Client: The target is the HTH-type transcriptional repressor YtrA, with this sequence: MLIRIDADSARPLFEQVAASVRTDILTGRLVPGDRLPAAREVAEALEINLHTVLRAYQQLRDEGLIDLRRGRGAVVSASATPLAELSHDISALVTRAASLGLSASTLAALIKETDA

The starting binder is: SRLAKVFDEQIEFVRRKGKGRVTKEEQIEIYRKLKEAGASEASLRNLKRTEIFAPVPAEDYLEALETLKEAEAKGKAESLAVIPIVPANQRRPQ

Predicted structure:
């Protein structure tokens, strides 16, 4: 597992931690049943507040990517498999948009303008 | 530059490990070579914190080295942390 943060980024640190873990789950680097490190261990390694890591883990839980289990910490959820399939579809869309000359910024704007 | 060349040498060494792991002894030697080549204190601190988790997957360590090399080139190493951490179930096999 590889966690990346940039203190100069405009993104909140908790979102950066969540994004790093989310990427590992959605790309299959972490699979259902894998146990994430304890939040305190991550906070110490990154030299950031424990609350920041806990908030990141809570966000991943709310997204259906991990389960928070008492005494076992955070475990990658079986629910992550359908979301990883969606990530594959997103990658295909990004590739197709690039072949049509759409910038990543324009594609993101189109997605935000689309109602589900 | 000399630092970029030494980074590339360490990146190639780690790449050859494939799906292996980078041991603590190997990480100490990488640290020493990058320090001698003039790596920033921020990059060196990042590498030292990673040693605590050794052995770490070579693929994760490789990505950390590539990230640190890029940050050094941009003068942004002070704001960055990139830490390989071994998931609990991979550090203590069943």
């Amino acid at each position: 597992m590889l966690i990346r943060i940039d203190a100069d980024s405009a993104r909140p640190l908790f979102e950066q931690v969540a994004a790093s873990v989310r990427t590992d789950i959605l790309t299959g680097r972490l699979v259902p049943g894998d146990r994430l490190p304890a939040a305190r261990e991550v906070a110490e390694a990154l030299e950031i507040n424990l609350h920041t890591v806990l908030r990141a883990y809570q966000q991943l839980r709310d997204e259906g990517l991990i389960d928070l289990r008492r005494g076992r910490g955070a475990v990658v959820s079986a629910s992550a498999t359908p979301l990883a399939e969606l990530s594959h579809d997103i990658s295909a869309l990004v590739t197709r948009a690039a072949s049509l000359g759409l910038s990543a910024s324009t594609l993101a704007a189109l997605i935000k303008e689309t109602d589900a | 530059s000399r630092l970029a060349k030494v980074f590339d040498e360490q990146i190639e060494f780690v790449r050859r490990k494939g799906k292996g792991r980078v041991t603590k002894e190997e990480q100490i030697e990488i640290y020493r070579k990058l320090k001698e080549a003039g790596a920033s204190e921020a990059s060196l601190r990042n590498l030292k914190r990673t040693e605590i988790f050794a052995p770490v997957p070579a693929e994760d360590y490789l990505e950390a080295l590539e990230t640190l090399k890029e940050a050094e080139a941009k003068g942004k190493a002070e704001s960055l942390a990139v830490i390989p951490i071994v998931p609990a179930n991979q550090r203590r096999p069943q």

Consultant: All structures and binding effects here are computed predictions, not experimental measurements.

Client: What happens when the binder takes E63R and P84V?

Consultant: It ranks higher and becomes the current lead. On the binder's fourth helix, E63 forms salt bridges with target R4 and R29. R63 pairs with target D24 instead, staying against L2 and lying alongside R29 despite their shared charge. On the binder's strand, V84 only grazes target M1 and L2, whereas proline rests against L2. The new salt bridge may explain the gain, but this round cannot separate the substitutions.

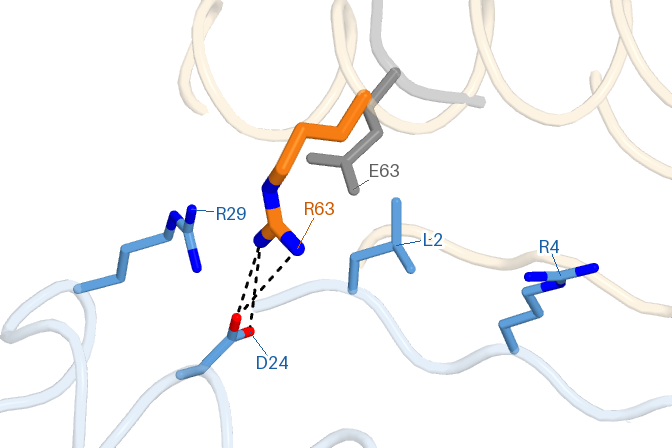
E63R beside target L2, R4, D24 and R29, with the old side chain gray, the new one orange and target residues blue. Dashes in these pictures mark polar contacts in a single prediction; the text counts only contacts that most of the models share.

Client: How do R63E and S79G fare?

Consultant: They rank far lower, so the current lead stays. Glutamate at 63 regains its salt bridge to target R29 but gives up D24. In the binder's loop, G79 keeps the backbone hydrogen bond to target A7 while losing serine's hydrogen bond to D6 and contact with D8. Either substitution could contribute, and glycine may also loosen the loop.

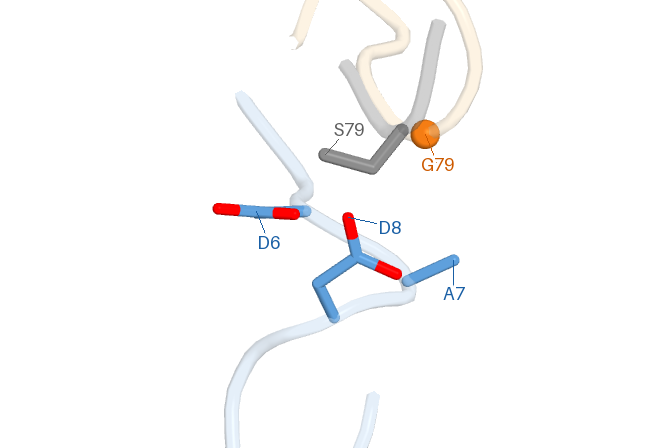
S79G with target D6, A7 and D8.

Client: What about S79I with L80F?

Consultant: That pair ranks lower and is dropped. I79 still meets target A7 and D8, but has no hydroxyl to bond with D6. At the start of the binder's strand, F80 leans on target D6 where leucine leans on R4, and binder V82 loses R4 too. Offering an aspartate a hydrophobic neighbor in place of a hydrogen bond is plausibly a poor trade.

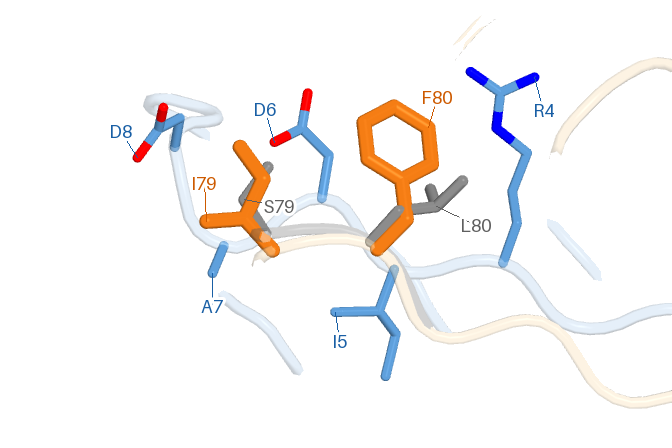
S79I and L80F along target R4 through D8.

Client: And I85L together with P87K?

Consultant: The ranking is about level, and neither is carried forward. L85 keeps the backbone bond to target M1 and the hydrophobic contacts with P37 and V42, and also nestles against M1. In the following loop, K87 stays on target L30 and adds a salt bridge to D34, while binder N89 and Q90 give up interactions with that aspartate. The gains and losses may cancel.

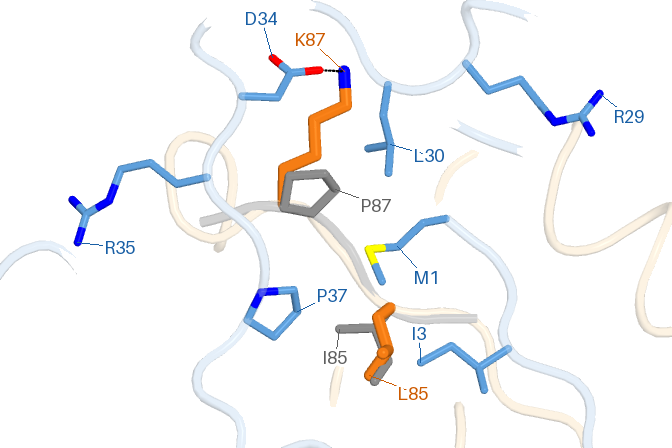
I85L and P87K near target M1, L30, D34 and P37.

Client: What does V84W do alone?

Consultant: It ranks far lower, so valine remains. Tryptophan makes fuller contact with target M1 and L2, but binder F53 comes away from target E41 and A45, and binder D60 no longer rests against M1. The bulky ring seems to gain local contact by disturbing the fit of the binder's helices.

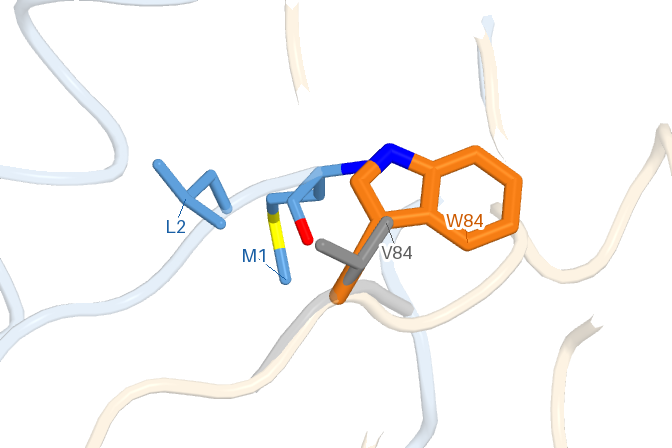
V84W next to target M1 and L2.

Client: Where does R63H land?

Consultant: Lower than the current lead. Histidine still touches target L2 but loses the D24 salt bridge and the contact with R29. Being shorter and mostly uncharged, it probably cannot stand in for arginine. As a lone substitution, it shows that R63 itself matters to the prediction.

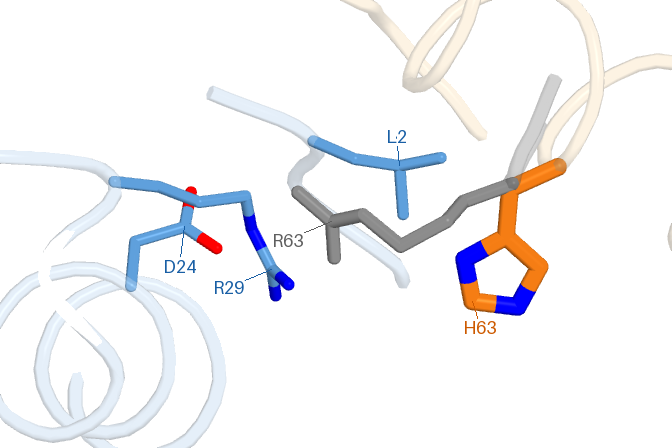
R63H among target L2, D24 and R29.

Client: Suppose R63F comes with N89H?

Consultant: The design then ranks far lower. F63 lies against target R29 but loses L2 and D24. In the binder's loop, H89 still touches target R35, yet lacks asparagine's hydrogen bonds to D34 and the R35 backbone. Polar interactions disappear at both sites, so the drop cannot be assigned to either alone.

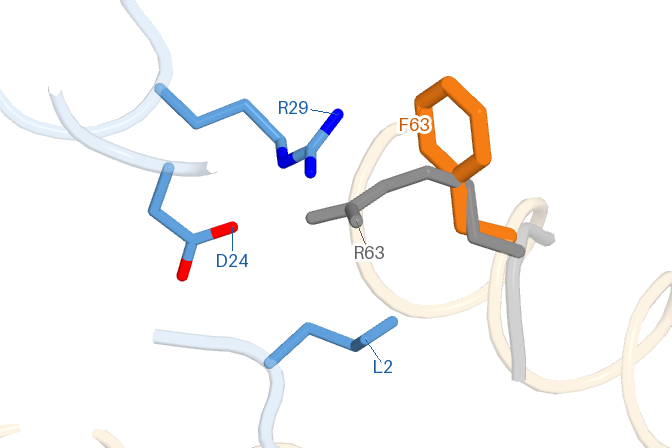
R63F with target L2, D24 and R29.

Client: How does the round with R63W and I85V go?

Consultant: It ranks far lower, leaving the current lead in place. Of arginine's target partners, W63 retains only L2. On the strand, V85 holds the backbone bond to target M1 and touches M1 and P37, but no longer reaches V42. The missing charge and the shorter hydrophobic side chain could both be costly.

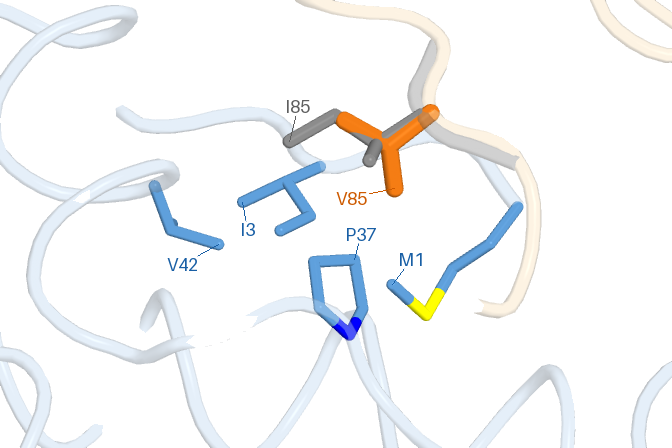
I85V near target M1, I3, P37 and V42.

Client: What comes of A64F and I83D?

Consultant: A far lower ranking. On the fourth helix, F64 gains firmer contact with target L2 than alanine has. D83 forms a salt bridge to target R4, but abandons isoleucine's backbone bond to I3 and its contacts with A45 and L46. The binder shifts on the target, and its S79 loses the hydrogen bond to target D6. A charge at a hydrophobic site is a likely cause, though the added ring may share the blame.

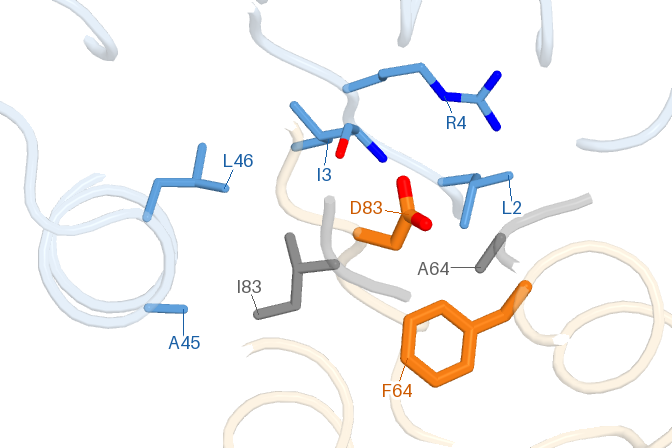
I83D and A64F with target L2, I3, R4, A45 and L46.

Client: And R63I by itself?

Consultant: It ranks lower, and arginine stays. Isoleucine preserves the contact with target L2 but not those with D24 or R29. Binder D60 and I83 also stop resting against target M1 and A45, respectively. Every replacement for R63 loses the D24 salt bridge, which suggests that a long, positive side chain suits this spot.

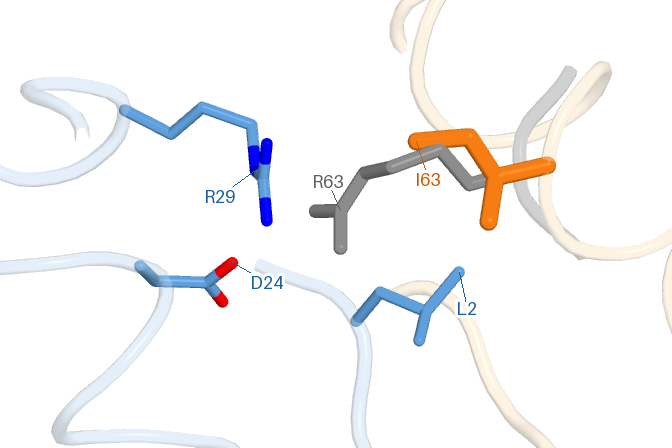
R63I beside target L2, D24 and R29.

Client: What is the effect of A81I with V84P?

Consultant: The rank is essentially unchanged, so the current lead stands. On the strand, I81 touches target I5 and bonds to its backbone just as alanine does, while P84 settles back against target L2. Unless these substitutions offset each other, valine at 84 probably contributes little to the first round's gain.

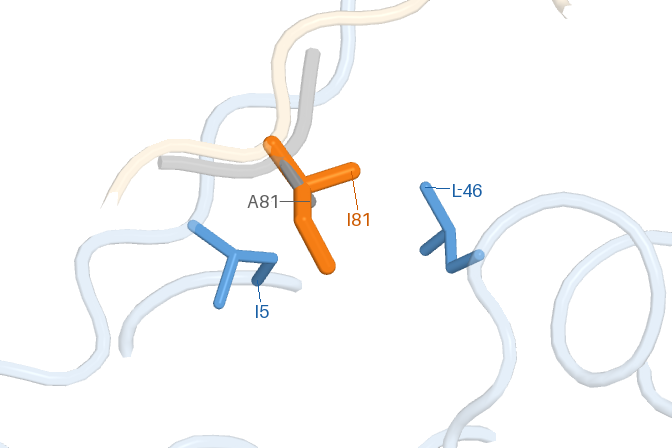
A81I with target I5 and L46.

Client: How about R49Y?

Consultant: That one ranks lower. From the binder's third helix, R49 makes a salt bridge with target E47 and a hydrogen bond to the A45 backbone. Tyrosine touches both residues and hydrogen bonds to E47, but this apparently does not make up for the lost charge pairing and backbone bond.

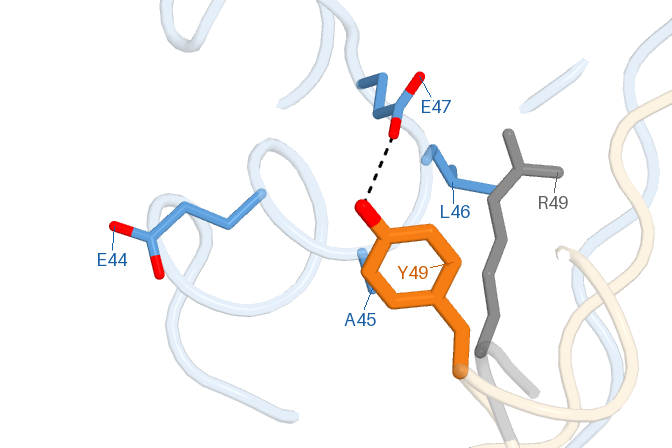
R49Y alongside target E44, A45, L46 and E47.

Client: Where does I83V place?

Consultant: It ranks higher and is now the current lead. Like isoleucine, V83 bonds to the backbone of target I3 and sits against A45 and L46. Elsewhere, binder F53 and N89 lose close contact with target E41 and D34, respectively. The contacts do not explain the improvement.

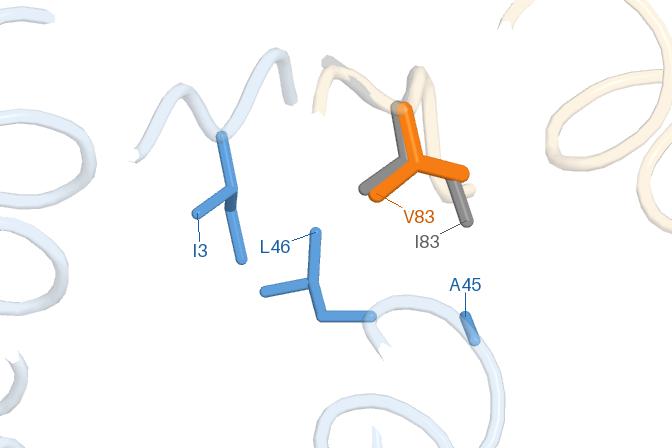
I83V among target I3, A45 and L46.

Client: From there, what do A81F and V83D do?

Consultant: They rank far lower and are set aside. F81 keeps alanine's interactions with target I5. D83 retains the backbone bond to target I3 but loses A45 and L46, while binder T67 and L80 part from target R4. Both designs with aspartate at 83 fall sharply, suggesting that the site needs a nonpolar side chain, although neither isolates that substitution.

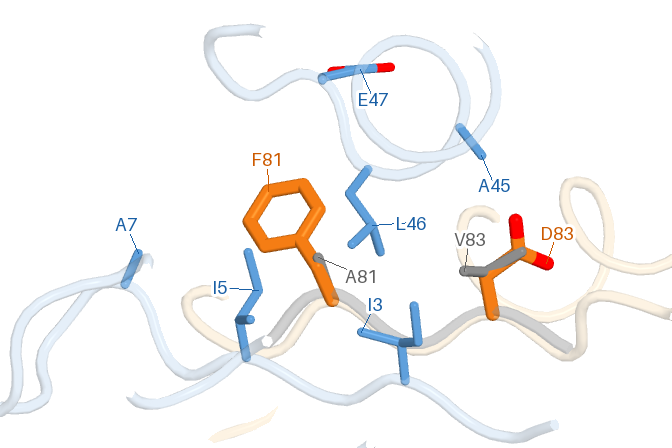
V83D and A81F near target I3, I5, A45 and L46.

Client: What follows from V86P and A88I?

Consultant: The design ranks higher, and both pass into the current lead. Neither original loop residue has a lasting contact with the target. I88 forms a backbone hydrogen bond with target R35 and lies across R35, L36 and P37, while P86 just brushes M1 and P37. Binder P87 and N89 close up against target D34, and binder F53 regains target E41. Isoleucine may anchor the loop while proline stiffens it, but their shares are unknown.

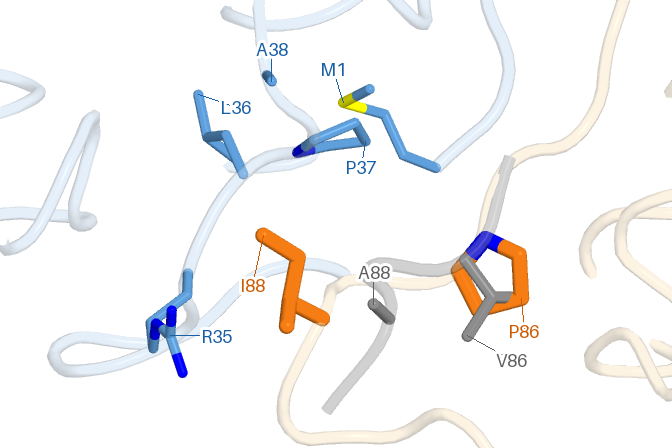
A88I and V86P with target M1 and R35 through A38.

Client: And F53V combined with L80P?

Consultant: This variant ranks lower, so neither is kept. On the third helix, F53 covers target E41 and A45, whereas valine scarcely reaches E41. P80 exchanges leucine's contact with target R4 for glancing ones with R4, I5 and D6, and binder S79 now hydrogen bonds to target D8 instead of resting on it. Reduced contact, or proline's poor fit to a strand, could account for the decline.

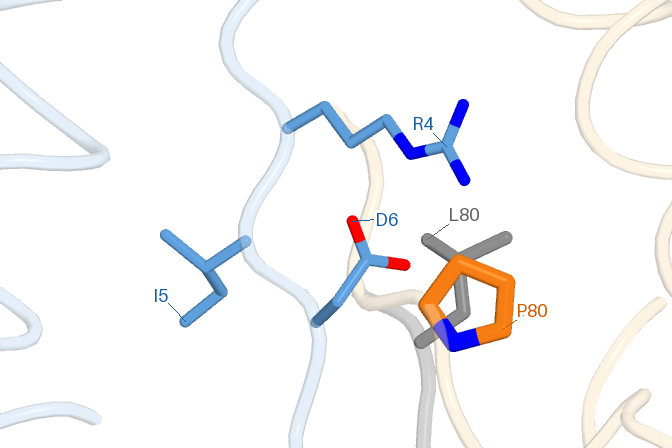
L80P beside target R4, I5 and D6.

Client: Which design is best overall?

Consultant: The one carrying E63R, I83V, P84V, V86P and A88I. It ranks far higher than the start, and its interface is predicted with confidence. Its sequence is: SRLAKVFDEQIEFVRRKGKGRVTKEEQIEIYRKLKEAGASEASLRNLKRTEIFAPVPAEDYLRALETLKEAEAKGKAESLAVVVIPPINQRRPQ

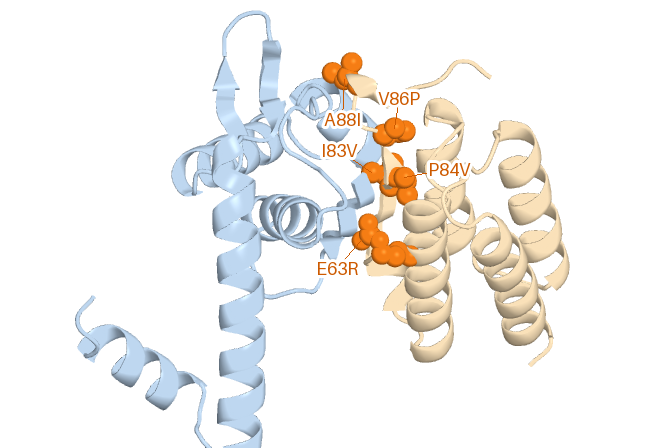
The whole final complex, with the target pale blue, the binder pale orange and side chains that differ from the start as orange spheres.

Client: So what does this target want from a binder?

Consultant: The predictions favor a strand whose backbone, at binder positions 81, 83 and 85, pairs with target I5, I3 and M1. Position 83 does best with a compact hydrophobic side chain against target A45 and L46, valine ahead of isoleucine. At 85, isoleucine or leucine reaches target P37 and V42.

On the helices, they favor arginine at 63 facing target D24 and at 49 facing target E47, both supported by single substitutions. Paired substitutions point less firmly to phenylalanine at 53, leucine at 80, proline at 86 with isoleucine at 88, and small hydrogen-bonding side chains in the loops: S79 for target D6, and N89 for target D34 and R35.

They disfavor aspartate at 83, tryptophan at 84, replacing either arginine, and stripping the hydrogen bonds from 79 and 89. A larger side chain that adds contact locally can still rank lower when the rest of the interface loses its fit.